# Designing a minibinder against a Bizionia paragorgiae prophage protein

This site posed a problem of mixed chemistry: a helix with exposed hydrophobic side chains, flanked by charges and bordered by polar loops and strands. A binder had to cover the greasy part while accommodating the polar groups around it. The target was a prophage protein from Bizionia paragorgiae, possibly just one domain of it.

Target sequence: MSNLNRKQALVPKMYCRFFGHQYQVSKQVTEFVYEYKCCKCKKEVTTNSKGGLTELTTQSREINAVLEHIHYRRQLKIKGAPIAE

Starting 66-residue minibinder: SEEEEEEVLARIARIILAFLRSPDGDGEAVIREVEEIARKHRVSSIRYKIMISLFKDYVEDLKRAS

Backbone model:
């Protein structure tokens, strides 16, 4: 039973266990892929294969970085340019 | 499994990244390699579909610029 009695006294992790996560977009990777961060416990998630959310692991960040990179290149129409990294 | 698919997708992402960093290679060959890996492991996630679509467009742009 989630409830409207919203005391700000709960520690962030316990708050999320009782009331669920409150995700905000932290990065738009592409038109359809986003990264999110819980504004209470700071857990990070991203778009999964079926449109839901999955944990933003190191491997998942790596995948998203490549997506973002191709998306960026296409938008700037910079062809063959080296990536400063 | 979703974990297994993510691992394959990360492998695909690394192959594409290598081409992006040194695009003097054969982009069409990279597309063929990536699609074969995806077919073999039955990768069908939305992130893969977007990635391969964007990459194909990028390779096409390079061909038209040359």
């Amino acid at each position: 039973m989630s409830n409207l009695n919203r005391k700000q006294a709960l520690v962030p992790k316990m708050y999320c266990r009782f009331f669920g996560h409150q995700y905000q977009v932290s990065k738009q990777v592409t038109e359809f892929v986003y990264e999110y961060k819980c504004c209470k416990c700071k857990k990070e998630v991203t778009t999964n294969s079926k449109g839901g959310l999955t944990e933003l692991t190191t491997q998942s960040r790596e995948i998203n970085a490549v997506l973002e990179h191709i998306h960026y290149r296409r938008q700037l129409k910079i062809k063959g340019a080296p990536i400063a990294e | 499994s979703e974990e297994e698919e993510e691992e394959v997708l990360a492998r695909i992402a690394r192959i594409i990244l290598a081409f992006l960093r040194s695009p003097d290679g054969d982009g069409e060959a990279v597309i063929r390699e990536v699609e074969e890996i995806a077919r073999k492991h039955r990768v069908s996630s939305i992130r893969y579909k977007i990635m391969i679509s964007l990459f194909k467009d990028y390779v096409e742009d390079l061909k038209r610029a040359s």

None of these binders was made or assayed, so all structures and binding effects are predictions. A script chose the substitutions, applying each set to the best design so far, called the parent sequence.

## Helices 1 and 3 along the target helix

The first design combined Ala13Ile and Arg21Glu. Ala13 lay against target Val66, while Arg21 had no lasting target contact. Predicted binding strongly favored the parent sequence. No reliable complex emerged, though the branched isoleucine may have crowded a tight spot.

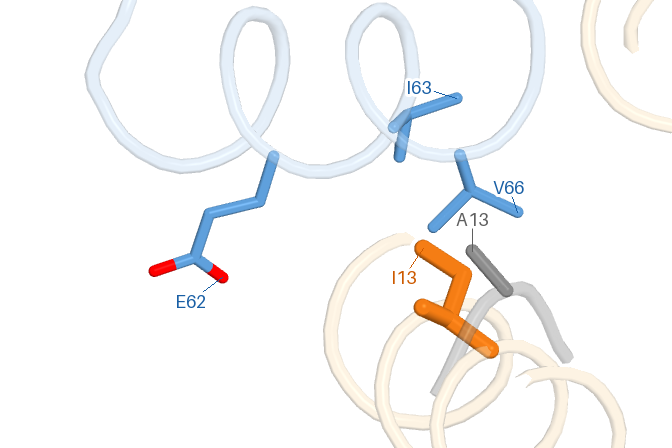
Ala13Ile near target Glu62, Ile63 and Val66, with the old side chain gray, the new one orange and target residues blue. Dashes in these pictures mark polar contacts in a single prediction; only those that persist from model to model count as bonds in the text.

Next came Glu2Asp, Glu6Lys, Met51Ile and Tyr58Gln. Glu2 grazed target Asn48 and Thr54, and Glu6 met target Gln59, Ser60 and Ile63. Met51 covered target Val66 and Leu67, and Tyr58 hydrogen-bonded to target Arg73. Predicted affinity fell sharply. Without a dependable model, no single substitution could be blamed.

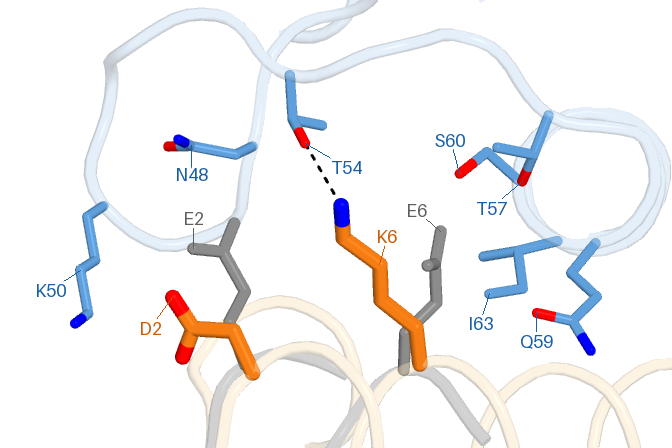
Glu6Lys and Glu2Asp with target Asn48, Thr54, Gln59, Ser60 and Ile63.

Leu17Arg and Tyr58Glu replaced the leucine resting on target Val66 and the tyrosine beside target Arg73. This design was expected to far surpass the parent sequence, and both substitutions were kept. Arg17 still touched Val66 and added a salt bridge to target Glu62, while Glu58 bridged target Arg73, Arg74 and Lys77. Matching charges at both ends of the hydrophobic patch probably outweighed the loss of binder Asp57's bridge to Arg74.

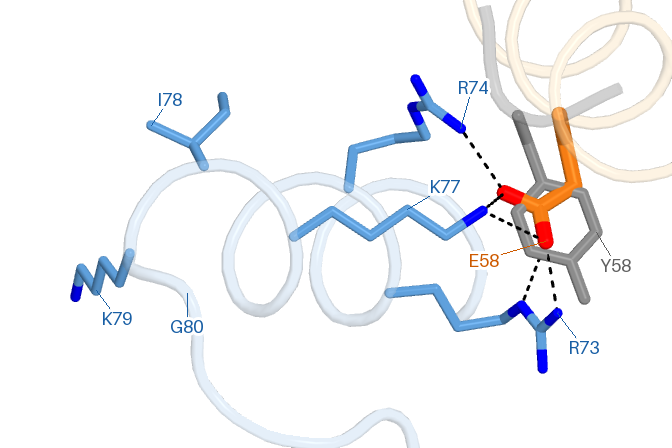
Tyr58Glu with target Arg73, Arg74 and Lys77.

Ile16Thr, Arg17Ile, Leu54Lys and Glu58His followed. Ile16 skimmed target Val66 and Ile70, Leu54 sat against target Ile70 and His71, and Arg17 and Glu58 held the salt bridges just described. The parent sequence had a large computed advantage. The variant could not be placed reliably, plausibly because it removed those bridges and put a charge against Ile70.

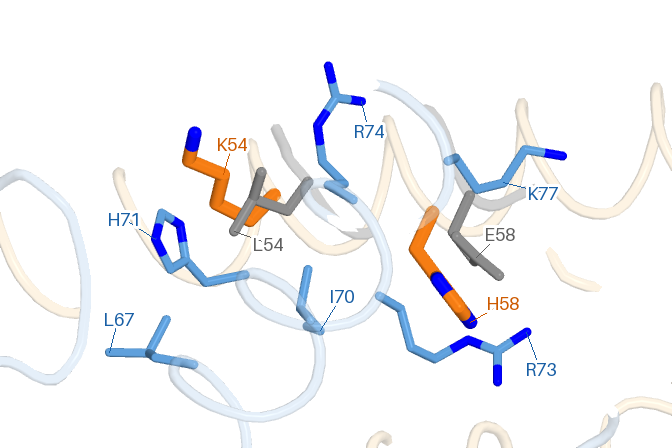
Glu58His and Leu54Lys with target Ile70, His71, Arg73, Arg74 and Lys77.

Leu54Phe and Asp57Glu enlarged the leucine on target Ile70 and His71 and an aspartate just reaching target Arg74. Predicted affinity went down. Phe54 extended to Arg74 and Glu57 formed a salt bridge with it, but binder Glu58 lost its own. The new bridge may merely have displaced an existing one.

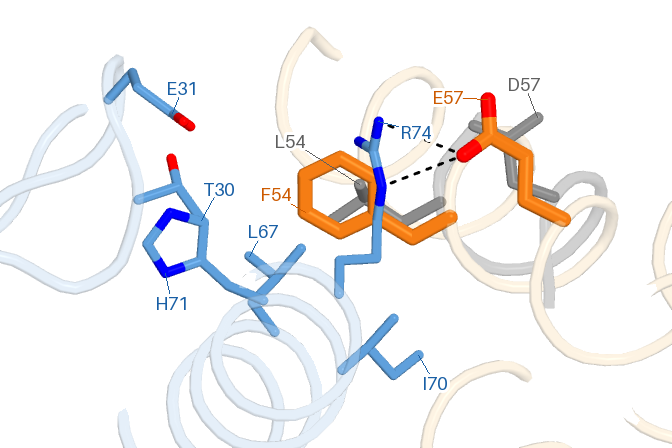
Leu54Phe and Asp57Glu with target Ile70, His71 and Arg74.

## The polar edge and the hydrophobic center

In the Glu5Thr and Arg47Lys design, the old glutamate had no steady partner. Arg47 had contacted target Val33, Ile63 and Leu67 and hydrogen-bonded to target Ser60 and Asn64. The variant was expected to outbind the parent sequence and replaced it. Lys47 gave up Ser60 and Ile63 but gained a hydrogen bond to the backbone of target Thr47. Thr5 brushed target Ser49, to which binder Glu2 now hydrogen-bonded. The slimmer lysine may have let this edge settle closer.

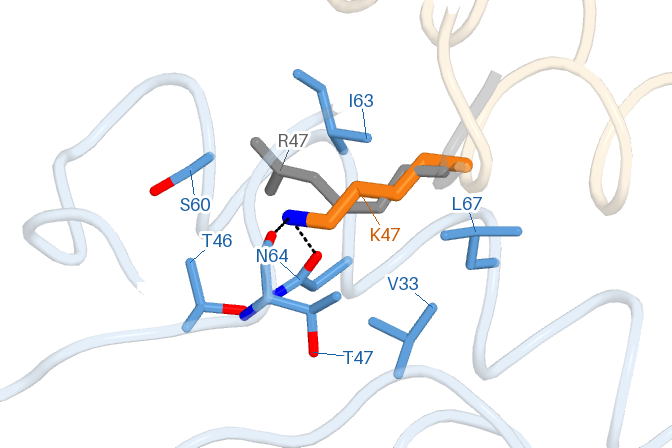
Arg47Lys with target Val33, Thr47, Ser60, Asn64 and Leu67.

Leu9Trp, Arg14Asn, Ser45Asn and Leu54Asn altered four contacts: Leu9 with target Ile63, Arg14's salt bridge to target Glu62, Ser45 with target Ser49, and Leu54 with target Ile70, His71 and Arg74. The prediction heavily favored the parent sequence. No trustworthy arrangement was found; added bulk, a lost bridge and a polar group against Ile70 were all plausible causes.

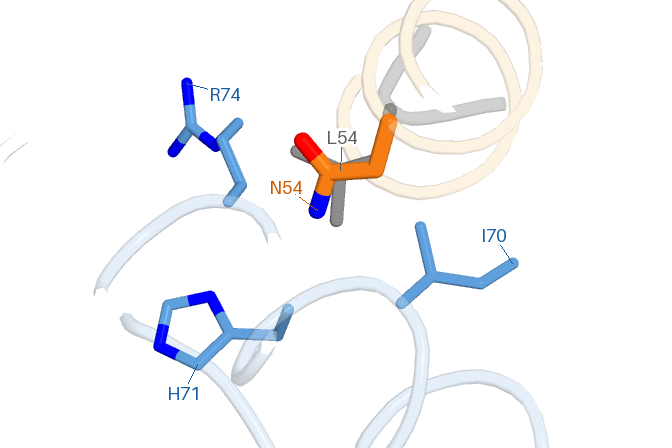
Leu54Asn with target Ile70, His71 and Arg74.

Glu2Asn and Leu20Asn exchanged the glutamate engaging target Asn48 and Ser49 and the leucine covering target Ile70. Computed affinity declined. Both asparagines made only glancing contacts, suggesting that they were too short to replace the hydrogen bonds and hydrophobic cover.

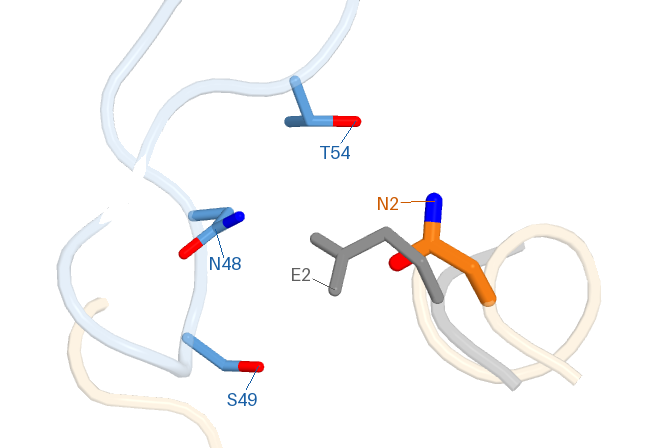
Glu2Asn with target Asn48, Ser49 and Thr54.

Glu3Arg, Glu6Arg, Ser44Asp and Asp57Ala came together. Glu6 hydrogen-bonded to target Thr57 and touched target Ile63, while Glu3, Ser44 and Asp57 only grazed target Gln59, Ser49 and Arg74, respectively. The design was predicted to exceed the parent sequence, so all four carried forward. Arg6 hydrogen-bonded to Gln59, Asp44 bridged target Lys50, Ala57 nestled against Arg74, and Arg3 found no stable partner. Binder Ile46 also settled against Ser49 and Lys50. A better-anchored target loop was one possible explanation.

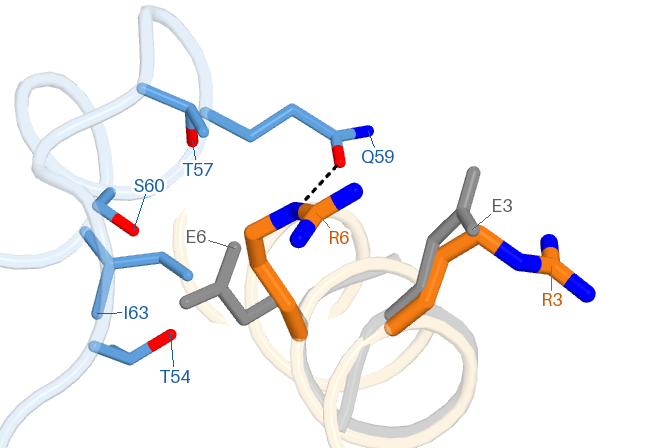
Glu6Arg and Glu3Arg with target Thr57, Gln59, Ser60 and Ile63.

Glu2Asp and Ala13Leu changed the glutamate bonded to target Ser49 and the alanine facing target Ile63 and Val66. Modelled binding favored the parent sequence by a wide margin. Asp2 lost its hold, and although Leu13 also reached target Glu62, binder Ala10 lost touch with target Gln59 and Ile63. As with isoleucine earlier, bulk at position 13 may have pushed the helices apart.

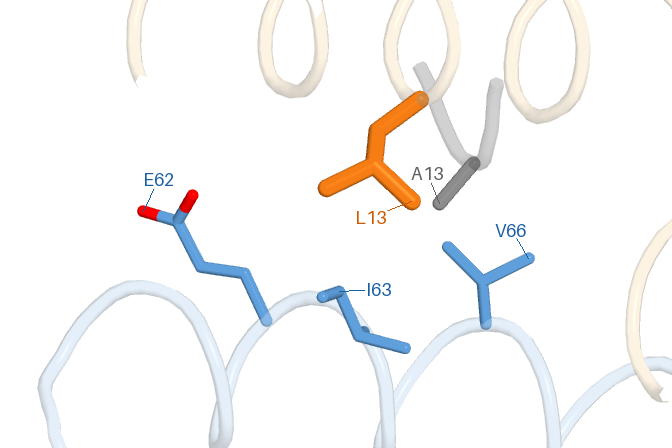
Ala13Leu with target Glu62, Ile63 and Val66.

## The rim of the interface

Another design combined Arg6Asn, Arg17Lys, Ser45Asn and Glu58Gln. Arg6 had bonded to target Gln59, Arg17 had bridged target Glu62, Ser45 had touched target Ser49, and Glu58 had bridged target Arg73 and Lys77. Predicted affinity dropped. Asn45 kept its contact and Asn6 touched target Ile63, but the Gln59 bond and those salt bridges disappeared, probably explaining the decline. Lys17 retained only target Val66, so positive charge alone seemed insufficient there.

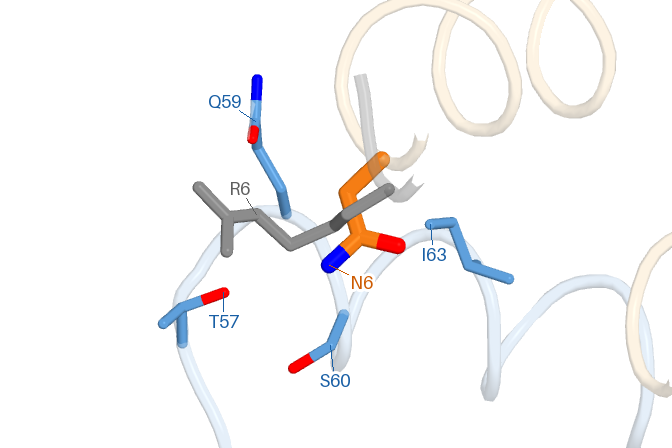
Arg6Asn with target Thr57, Gln59, Ser60 and Ile63.

Glu7Arg and Leu62Ile involved residues that just brushed target Gln59 and Arg73, respectively. The variant was expected to bind about as well as the parent sequence, which was retained. Both contacts stayed marginal, suggesting that these positions contributed little.

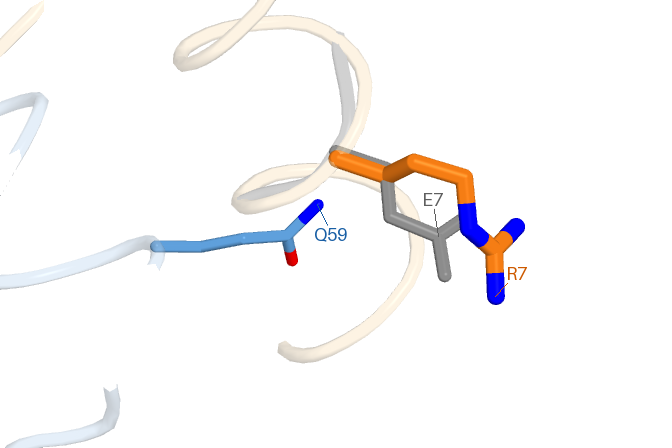
Glu7Arg with target Gln59.

Leu20Asp and Ile46Gln replaced the leucine on target Ile70 and the isoleucine against target Ser49 and Lys50. The computed advantage went to the parent sequence. Asp20 hydrogen-bonded to target His69 and bridged target Arg73, but left Ile70. Gln46 kept only a backbone hydrogen bond to Ser49, and binder Asp44 lost its bridge to Lys50. The new polar contacts apparently did not repay these losses.

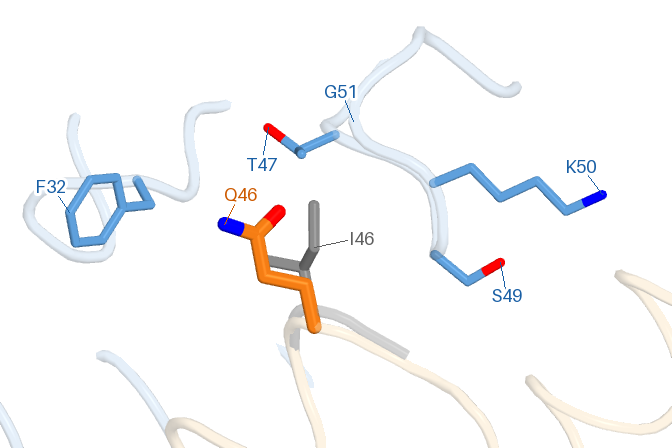
Ile46Gln with target Ser49, Lys50 and Gly51.

Ile46Gln recurred with Glu7Tyr, Arg17His and Leu20Tyr. Ile46 lay along target Ser49 and Lys50, Glu7 grazed target Gln59, Arg17 bridged target Glu62, and Leu20 covered target Ile70. Modelled affinity decreased. Tyr20 spread across target His69, Ile70 and Arg73, Gln46 bonded to the backbone of target Gly51, and Tyr7 stayed peripheral. However, His17 formed no bridge and binder Met51 lost target Val66, which may have outweighed the additions.

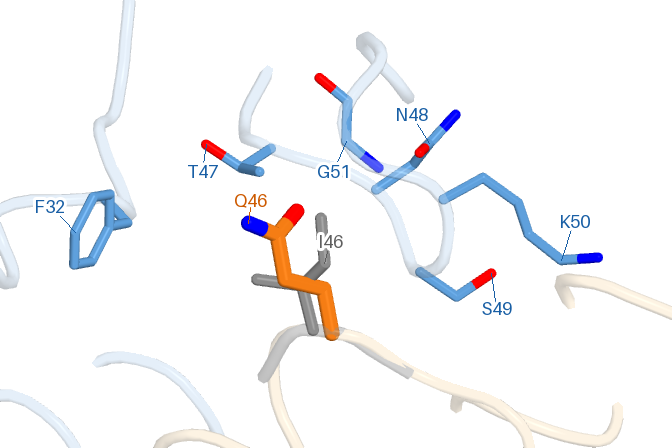
Ile46Gln with target Asn48, Ser49, Lys50 and Gly51.

Arg17Tyr, Ser45His, Phe55Tyr and Asp61Tyr introduced aromatic groups. Arg17 and Asp61 had bridged target Glu62 and Lys77, Ser45 had met target Ser49, and Phe55 had skimmed target Ile70. The design was expected to fall far short of the parent sequence. It yielded no credible complex, perhaps because bulky rings replaced charges on both helices.

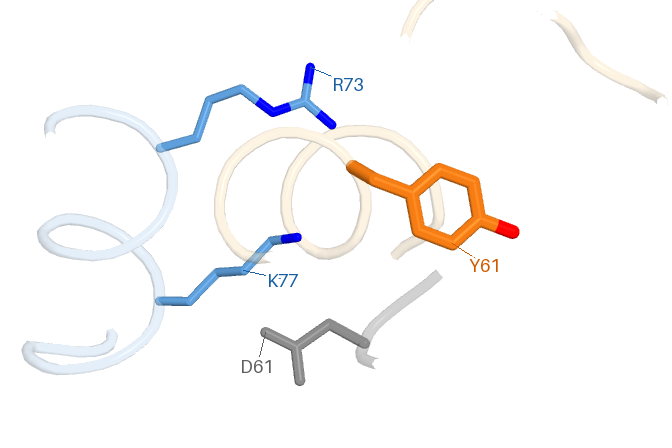
Asp61Tyr, with the variant laid onto the parent sequence's pose, near target Arg73 and Lys77.

Arg6His and Asp44Asn changed the arginine bonded to target Gln59 and the aspartate paired with target Lys50. Predicted binding favored the parent sequence. His6 made only faint contacts and Asn44 no persistent ones, while binder Glu2 partly let go. Losing both polar anchors probably loosened this edge.

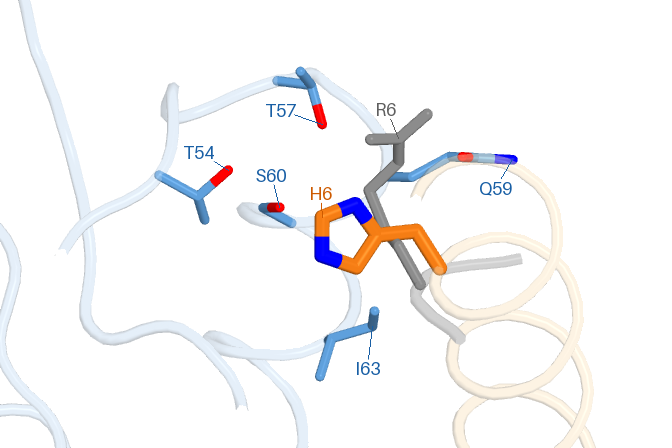
Arg6His with target Thr54, Thr57, Gln59, Ser60 and Ile63.

## The whole interface

The best design carried Glu3Arg, Glu5Thr, Glu6Arg, Leu17Arg, Ser44Asp, Arg47Lys, Asp57Ala and Tyr58Glu. It had a confidently modelled interface and was predicted to bind far better than the start.

Final sequence: SERETREVLARIARIIRAFLRSPDGDGEAVIREVEEIARKHRVDSIKYKIMISLFKAEVEDLKRAS

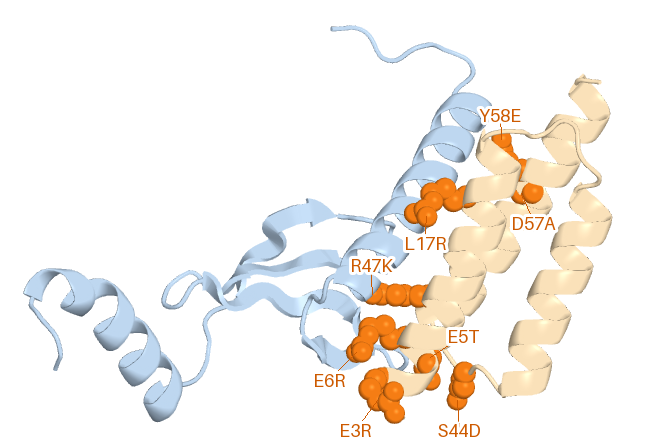
The final complex, with the target pale blue, the binder pale orange and side chains that differ from the start as orange spheres.

Substitutions always came in groups, so individual preferences remained inferences. The predictions favored a hydrophobic center, with binder Leu9, Leu20, Ile50, Met51 and Leu54 covering target Phe32, Ile63, Val66, Leu67 and Ile70, and small alanines at positions 10 and 13.

Around that center they favored complementary charges: binder Arg14 and Arg17 for target Glu62, binder Glu58 and Asp61 for target Arg73 and Lys77, and binder Asp44 for target Lys50. The polar edge suited long hydrogen-bonding side chains at binder Glu2, Arg6 and Lys47, with Ile46 against the target loop. The predictions argued against enlarging position 13, shortening Glu2, putting polar residues at 20, 46 or 54, or giving up established salt bridges.